Our target is 6-carboxy-5,6,7,8-tetrahydropterin synthase from Microbacterium sp. RURRCA19A.

The target sequence, which may be one domain of the protein: MEAKVVRTFKFSAAHSISGLPSGHKCSRLHGHSYRVEVEIAGLVDDVGMVIDFGELQWIQSFLDNTVDHRTLNDVVSVNPTSELLAHWLWGEINQWLAHRPERERIQTLSVTMSESAGTRATYGRDL

The starting design, an 87-residue minibinder: QNPYYYAFDKAYIDADGERRRMIFFQNRKTGTILMGHIDADDNATLYIRDADGNLTEEDVTVEEVEETFRRLKEEKGVEFQTYDYYR

Folding the sequences together gives this model.
């Protein structure tokens, strides 16, 4: 049986975006409280779970230890747009999943990054 | 201006549609970060990330956040960048 599980996470951080025209407001350092949505799709196990929601707490701990209350430009190697942050976090979660027994049943991973109401960016791939 | 000091004072709308204000100071030489959050109901929290990377938080008043950053501005001689997205 195929199913999707979703869990949301949050962090607050400062960032600036490089490569913009001089004077663009996003080129100056500023902050957001981000909402992160992680969706994992796959086959359920013997008890009917794709992955235990409690195991996804690793993602909040990872965010707390790497990006929360920091300047993103200092702690991630990508230009910290919502799109590139989604792709970056997708890569970190994919690495974590690769070491998990659930990985063999997981089919799709998707990360959605939102810095403000009404806007969001998603990076999702079949695994 | 000291090239290691980053500072801003910005109002914004968060991902849940709530009005927020963030007041921020970073010394990039030491790695310390001071961040004040003020929500739409004037609940305020002061976050300190120290040079060792430890994060502490304290519930404070708006006036205490503002006084903390006012003293910092005076002591460090730093200008806080502000602008209004809605003008």
């Amino acid at each position: 049986m195929e199913a999707k599980v979703v869990r949301t996470f949050k962090f607050s951080a400062a960032h600036s975006i490089s490569g913009l025209p001089s004077g663009h407001k996003c080129s100056r350092l500023h902050g957001h409280s981000y909402r992160v949505e992680v969706e994992i799709a796959g086959l359920v196990d013997d008890v009917g779970m794709v992955i235990d929601f409690g195991e996804l707490q690793w993602i909040q701990s990872f965010l707390d230890n790497t990006v929360d209350h920091r300047t993103l430009n200092d702690v991630v190697s990508v230009n910290p747009t919502s799109e590139l942050l989604a792709h970056w976090l997708w890569g970190e979660i994919n690495q974590w999943l690769a070491h998990r027994p659930e990985r063999e049943r997981i089919q799709t991973l998707s990360v959605t990054m939102s810095e403000s109401a009404g806007t969001r960016a998603t990076y999702g791939r079949d695994l | 201006q000291n090239p290691y000091y980053y500072a801003f004072d910005k109002a914004y709308i968060d991902a849940d549609g709530e009005r927020r204000r963030m007041i921020f100071f970073q010394n990039r030489k030491t790695g310390t970060i001071l961040m004040g959050h003020i929500d739409a109901d004037d609940n305020a929290t002061l976050y300190i990330r120290d040079a060792d990377g430890n994060l502490t938080e304290e519930d404070v008043t708006v006036e205490e956040v503002e006084e903390t950053f006012r003293r910092l501005k005076e002591e460090k001689g730093v200008e806080f960048q502000t602008y209004d997205y809605y003008r």

Every structure and outcome here is a computed prediction, and no affinity has been measured.

We begin with two substitutions in the binder's first strand, Tyr6Met and Phe8Leu. Tyr6 rests against target Leu29, while Phe8 lies across target Ala14, Leu29, His30 and Gly31. The predicted effect on binding is strongly detrimental, so the starting design remains our baseline. Met6 still reaches target Leu29, but Leu8 loses target Ala14 and Gly31. I suspect leucine cannot cover the surface that a flat ring does, though this mutant doesn't separate the two substitutions.

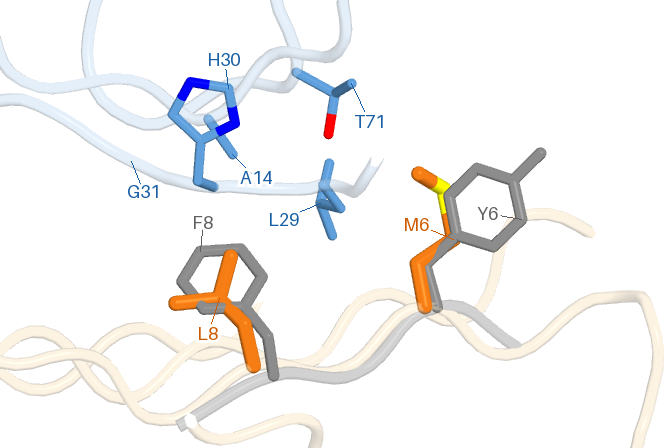
Phe8Leu and Tyr6Met near target Ala14, Leu29, His30, Gly31 and Thr71, with old side chains in gray, new ones in orange and target residues in blue. In every panel, a dashed line is a polar contact in that particular model; the text follows the consensus of the predictions, so the two can differ.

Next come Met35Ile and Leu55Phe, in the third and fifth strands, where both original residues touch target His69. Checked in silico, the pair looks like a downgrade, and we leave it. Ile35 keeps its contact, but Phe55 finds no steady partner, and binder Arg49 loses its hydrogen bonds to the backbone of target Asp68 and His69. A weaker hold on that loop may be the cost.

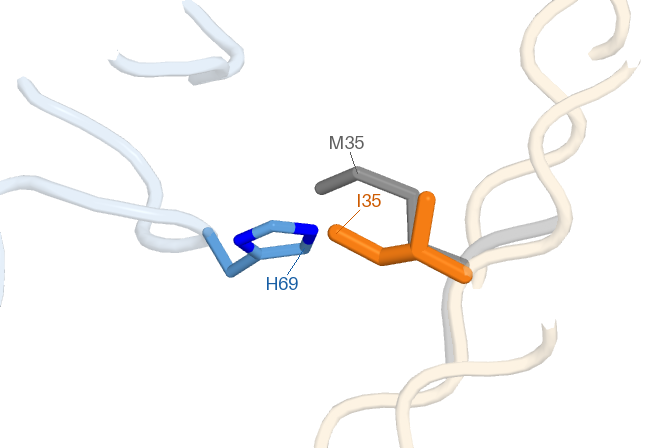
Met35Ile beside target His69.

Now take His37Glu with Tyr85Asp. His37, in the third strand, hydrogen-bonds to target His69, and Tyr85, in a loop, leans on target Lys25. My read of the prediction is a probable gain in affinity, and both substitutions enter the baseline. Glu37 hydrogen-bonds to target Ser12 and Ser33 as well as His69, while Asp85 forms a salt bridge with target Lys25. Carboxylates suit hydroxyl donors and positive charges, so either could be helping.

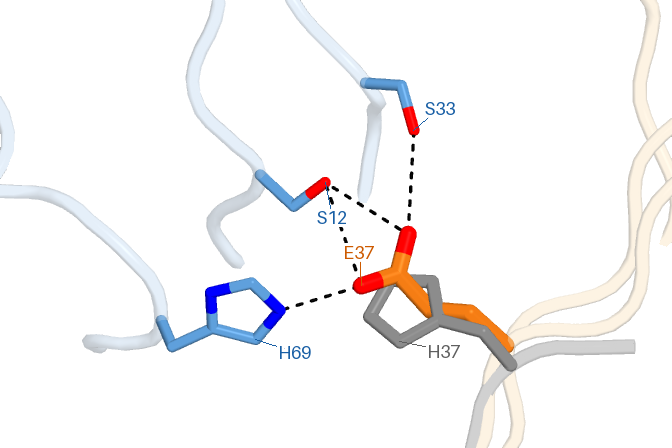
His37Glu with target Ser12, Ser33 and His69.

Ala15Pro changes a binder loop residue that touches target Ser114. Placed in the baseline, it seems favorable to modelled binding, and we carry it forward. Pro15 nestles against target Ser33, Tyr34, Arg35, Ser114, Glu115 and Ser116. Its compact ring probably fills space that alanine leaves empty, enough to outweigh some contacts lost by binder Tyr12.

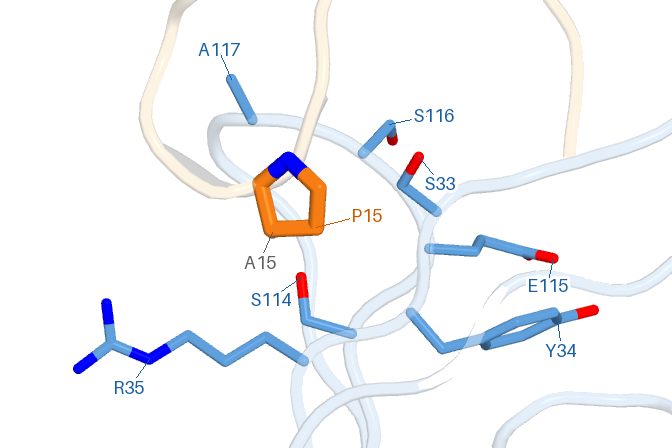
Ala15Pro among target Ser33 to Arg35 and Ser114 to Ala117.

Consider Phe8Leu again, this time with Asp16Gln. Phe8 covers target Ala14 and Leu29 through Gly31, and the loop residue Asp16 makes a salt bridge with target Arg35. Relative to the baseline, predicted affinity is sharply lowered, so neither stays. Leu8 again loses target Ala14 and Gly31, and neutral Gln16 only grazes target Arg35. Both mutants containing Leu8 fall a long way, which makes me suspect the missing ring, although the broken salt bridge may contribute here.

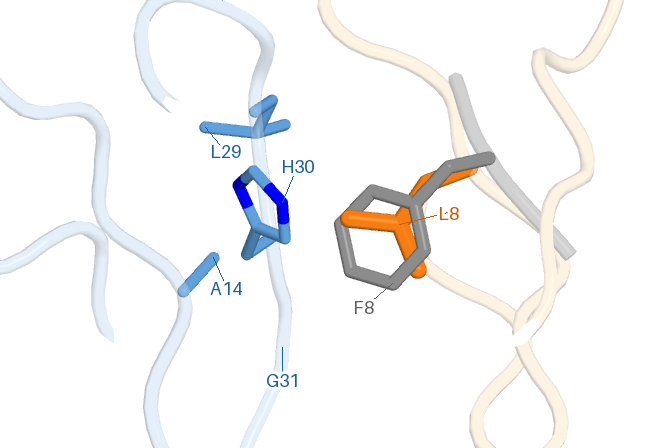
Phe8Leu with target Ala14, Leu29, His30 and Gly31.

The next mutant combines Glu37Tyr and Arg87Lys. In the baseline model, Glu37 hydrogen-bonds to target Ser12, and Arg87, at the binder's C-terminus, has no stable partner. The computed effect on binding is detrimental, and the baseline stands. Tyr37 lies against target Ser12 and His69 without that hydrogen bond, and Lys87 remains unengaged. Binder Arg28 also loses a salt bridge to target Asp74. My inference is that bulk at position 37 is a poor replacement for a polar bond.

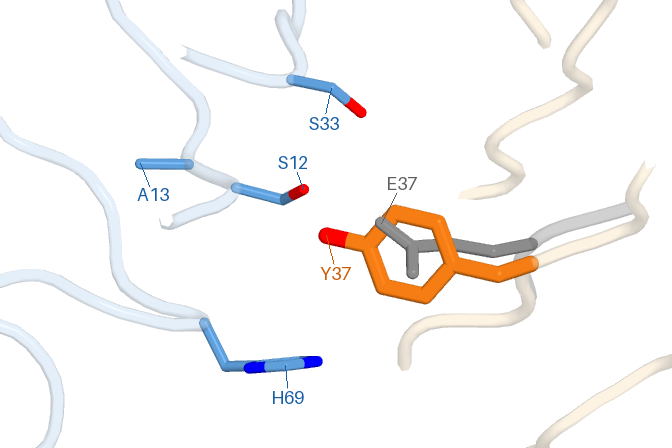
Glu37Tyr near target Ser12, Ala13, Ser33 and His69.

We turn to Tyr6Asn and Leu55Lys, whose original side chains touch target Leu29 and His69, respectively. On the computer this looks like an upgrade, and the pair joins the baseline. Asn6 still meets target Leu29, and Lys55 makes a salt bridge with target Asp68. Nearby, binder Arg49 trades a backbone hydrogen bond with target His69 for one with target Asp64. The new charge pair is the likelier source of the gain, though the substitutions arrive together.

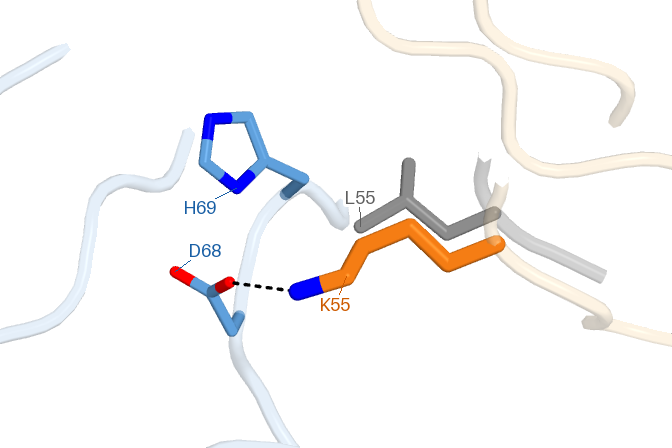
Leu55Lys beside target Asp68 and His69.

Now we have Pro15Ile with Met22His. Pro15 sits against target Ser33 through Arg35 and Ser114 through Ser116, while Met22, in the second strand, touches target Gly31 and His32. Here I read the prediction as a probable large loss in affinity, so we keep neither. Ile15 retains only target Arg35, Ser114 and Ser116, and His22 loses target Gly31. Binder Lys10 and Arg20 also give up hydrogen bonds to target His32 and Ser33. Either substitution could be disturbing the fit along this strand of the target.

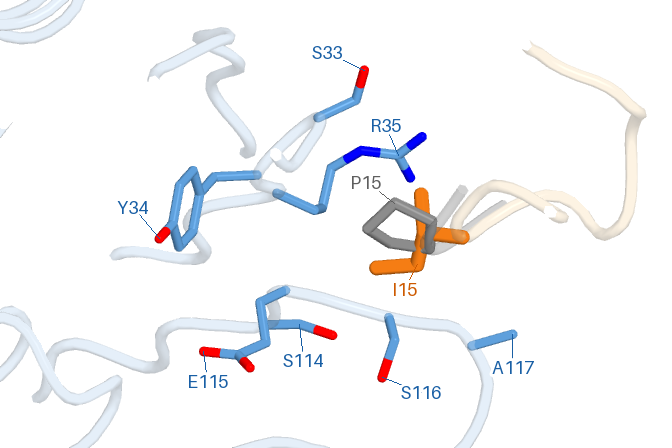
Pro15Ile among target Ser33 to Arg35 and Ser114 to Ala117.

Pro15Glu, on its own, replaces that same proline between the target's Ser33 and Ser114 stretches. It appears unfavorable to predicted binding, and proline stays. Glu15 touches target Arg35 and hydrogen-bonds to target Ser114, but the rest of proline's contacts disappear. A long, charged side chain probably fits this spot less snugly, even with an arginine close by.

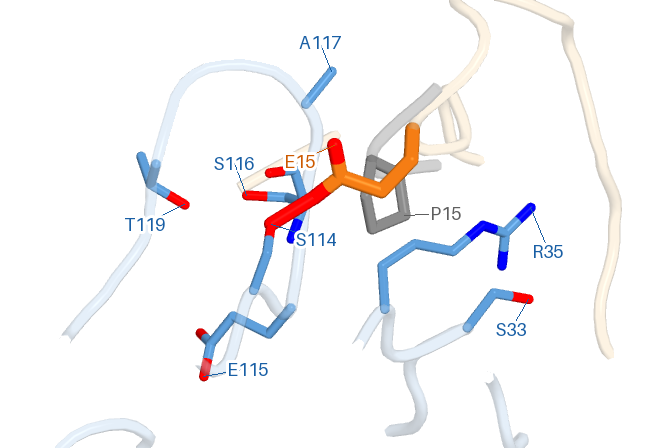
Pro15Glu near target Ser33, Arg35, Ser114 to Ala117 and Thr119.

Consider Gln26Tyr together with Glu37Ser. Gln26, in the second strand, hydrogen-bonds to target Thr71 and Asp74, and Glu37 does the same with target Ser12 and His69. Modelled affinity drops far below the baseline, and both are set aside. Tyr26 merely brushes its predecessor's partners, and Ser37 makes no lasting contact. Serine is presumably too short and tyrosine the wrong shape, but with polar anchors lost at both sites we cannot divide the blame.

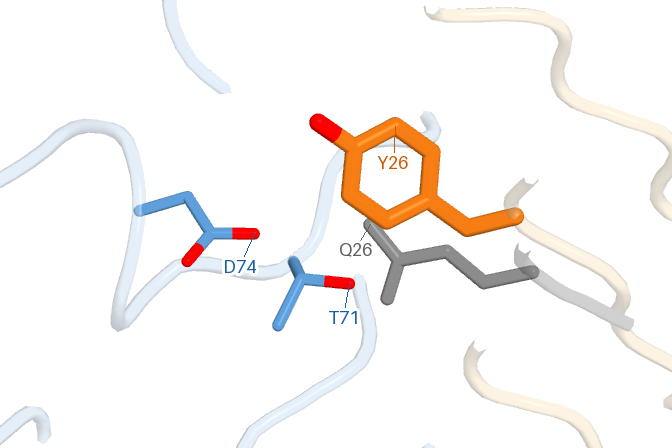
Gln26Tyr with target Thr71 and Asp74.

Pro15Thr again replaces the ring that touches target Ser33 through Arg35 and Ser114 through Ser116. Its predicted effect on binding is about neutral, so the baseline is unchanged. Thr15 lets go of target Ser33 and Tyr34 but holds target Arg35, Ser114, Glu115 and Ser116. This suggests that proline's rigidity is not essential, and that a compact side chain covering those residues can serve.

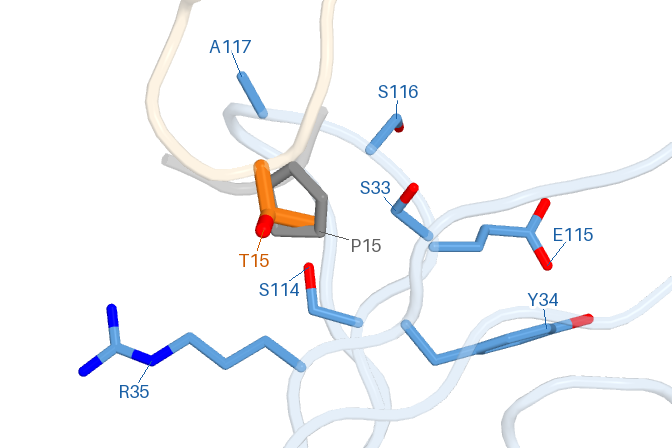
Pro15Thr among target Ser33 to Arg35 and Ser114 to Ala117.

Back in the first strand, we try Lys10Glu and Asp14Ser. Lys10 hydrogen-bonds to target His32 and the backbone of target Gly31, and Asp14 pairs backbone to backbone with target Ala117. Checked in silico, this looks like a wash, and we don't adopt it. Glu10 keeps the bond to target Gly31 but not His32, and Ser14 preserves the backbone pairing, which needs no particular side chain. A new salt bridge from binder Arg87 to target Glu115 may offset what is lost.

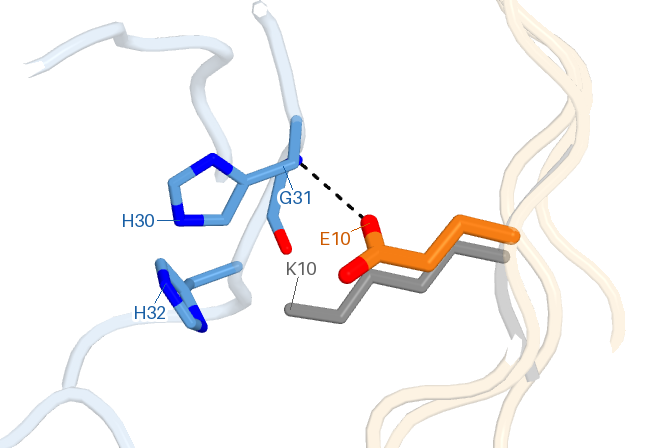
Lys10Glu beside target His30, Gly31 and His32.

Lys55Asn changes just the binder residue that forms the salt bridge with target Asp68. My read is a probable loss in predicted affinity, so lysine stays. Asn55, shorter and uncharged, has no consistent contact, and binder Arg49 loses its hydrogen bonds to the backbone of target Asp64 and Asp68. This single substitution is our cleanest evidence that Lys55 matters, perhaps both through its charge and by steadying its neighbor.

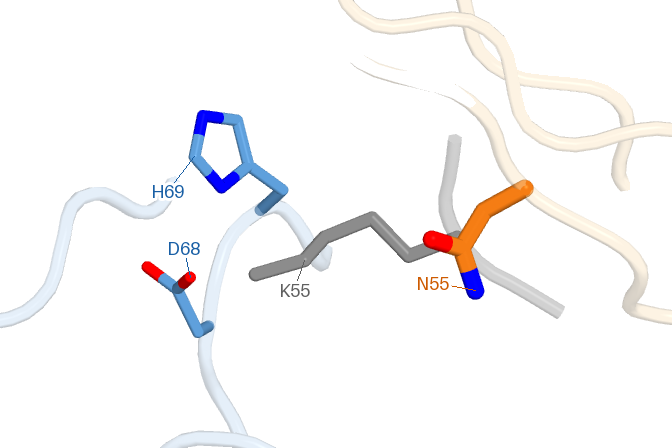
Lys55Asn near target Asp68 and His69.

Next are Met35Phe and Arg87Asn. Met35 touches target His69, while Arg87 has no steady contact in the baseline. Together they seem favorable to computed binding, and both are carried forward. Phe35 keeps target His69 and also reaches target Ala13, whereas Asn87 stays free. The broader aromatic face plausibly bridges the two target residues, although I can't exclude a benefit from removing the terminal arginine.

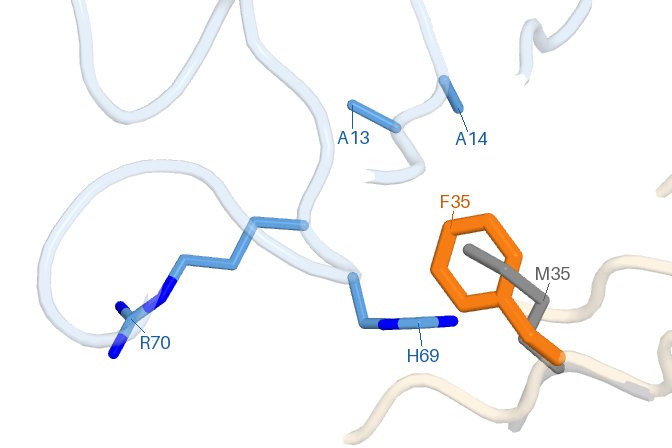
Met35Phe with target Ala13, Ala14, His69 and Arg70.

Consider Pro15Thr once more, now with Lys55Tyr. Pro15 contacts target Ser33, Arg35 and Ser114 through Ser116, and Lys55 pairs with target Asp68. Relative to the baseline, expected affinity is lowered, and we keep neither. Thr15 loses target Ser33 and Glu115, and Tyr55 only skims target Asp68 and His69. Binder Arg49 again loses its bonds to the target backbone, and binder Gly53 loses its bond to target Arg70. Since threonine alone is about neutral in the earlier baseline, losing the lysine is the likelier cause.

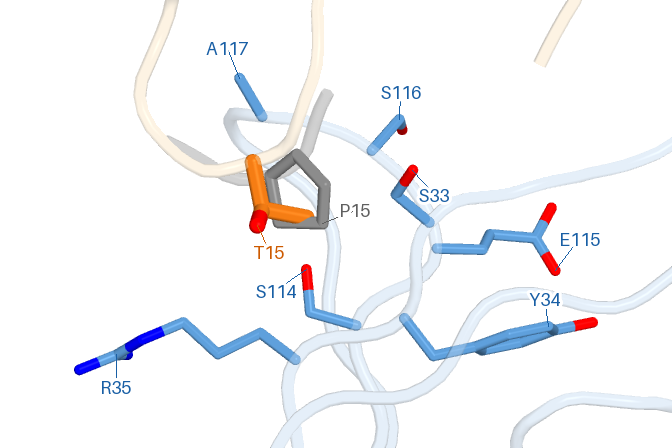
Pro15Thr alongside target Ser33 to Arg35 and Ser114 to Ala117.

Now take Asp14Trp and Gly53Gln. Both original residues hydrogen-bond through their backbones, Asp14 to target Ala117 and Gly53, in the fifth strand, to target Arg70. The modelled effect on binding is detrimental, and the baseline holds. Gln53 touches and hydrogen-bonds to target Arg70. Trp14 spreads over target Arg35 and Glu115 through Ala117, but the backbone pairing is gone, and binder Pro15 loses target Ser33, Arg35 and Ser114. The large indole may be pushing the loop out of its seat.

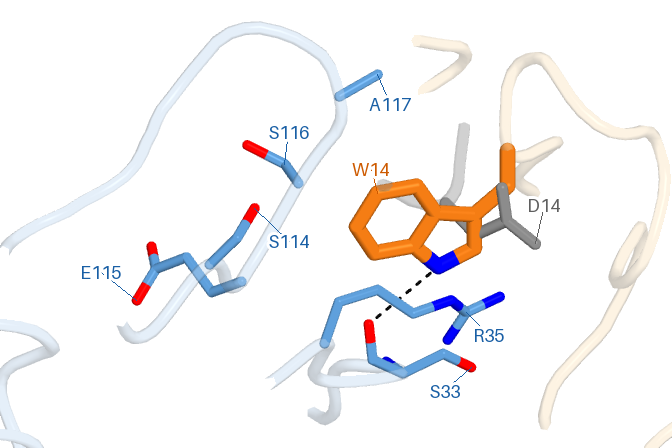
Asp14Trp near target Ser33, Arg35 and Ser114 to Ala117.

The best design is therefore the baseline carrying Tyr6Asn, Ala15Pro, Met35Phe, His37Glu, Leu55Lys, Tyr85Asp and Arg87Asn. It is predicted to bind far better than the starting design, with a confidently modelled interface.

Its sequence is: QNPYYNAFDKAYIDPDGERRRMIFFQNRKTGTILFGEIDADDNATLYIRDADGNKTEEDVTVEEVEETFRRLKEEKGVEFQTYDDYN

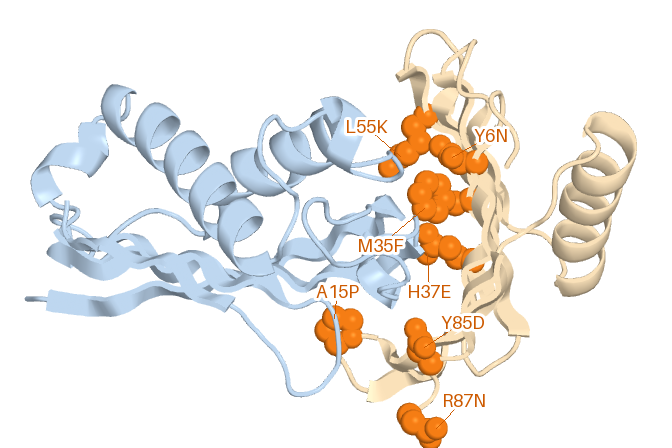
The whole final complex, with the target in pale blue, the binder in pale orange and side chains that differ from the start as orange spheres.

So what does this target want? The predictions favor aromatic rings at binder position 8, over target Ala14 and Leu29 through Gly31, and at position 35, between target Ala13 and His69. They favor a compact residue at position 15, proline or threonine, against target Arg35 and Ser114 through Ser116, with the backbone of position 14 paired to target Ala117. At position 55 they favor lysine facing target Asp68, beside binder Arg49 and its bonds to the target backbone.

The preferred models also keep polar side chains with enough reach: binder Glu37 for target Ser12 and His69, and binder Gln26 for target Thr71 and Asp74. Binder Asp16 pairs with target Lys10 and Arg35, and binder Asp85 with target Lys25. These preferences, like those for the rings, rest on paired substitutions and are less certain than those at positions 15 and 55.

The predictions argue against glutamate at binder position 15 and against giving up the lysine at 55. More tentatively, they discourage leucine at 8, a bulky residue at 14, and tyrosine or serine in place of Glu37. Across these mutants, added bulk tends to fare poorly when it costs a hydrogen bond or salt bridge, and better when it extends a contact that is already there.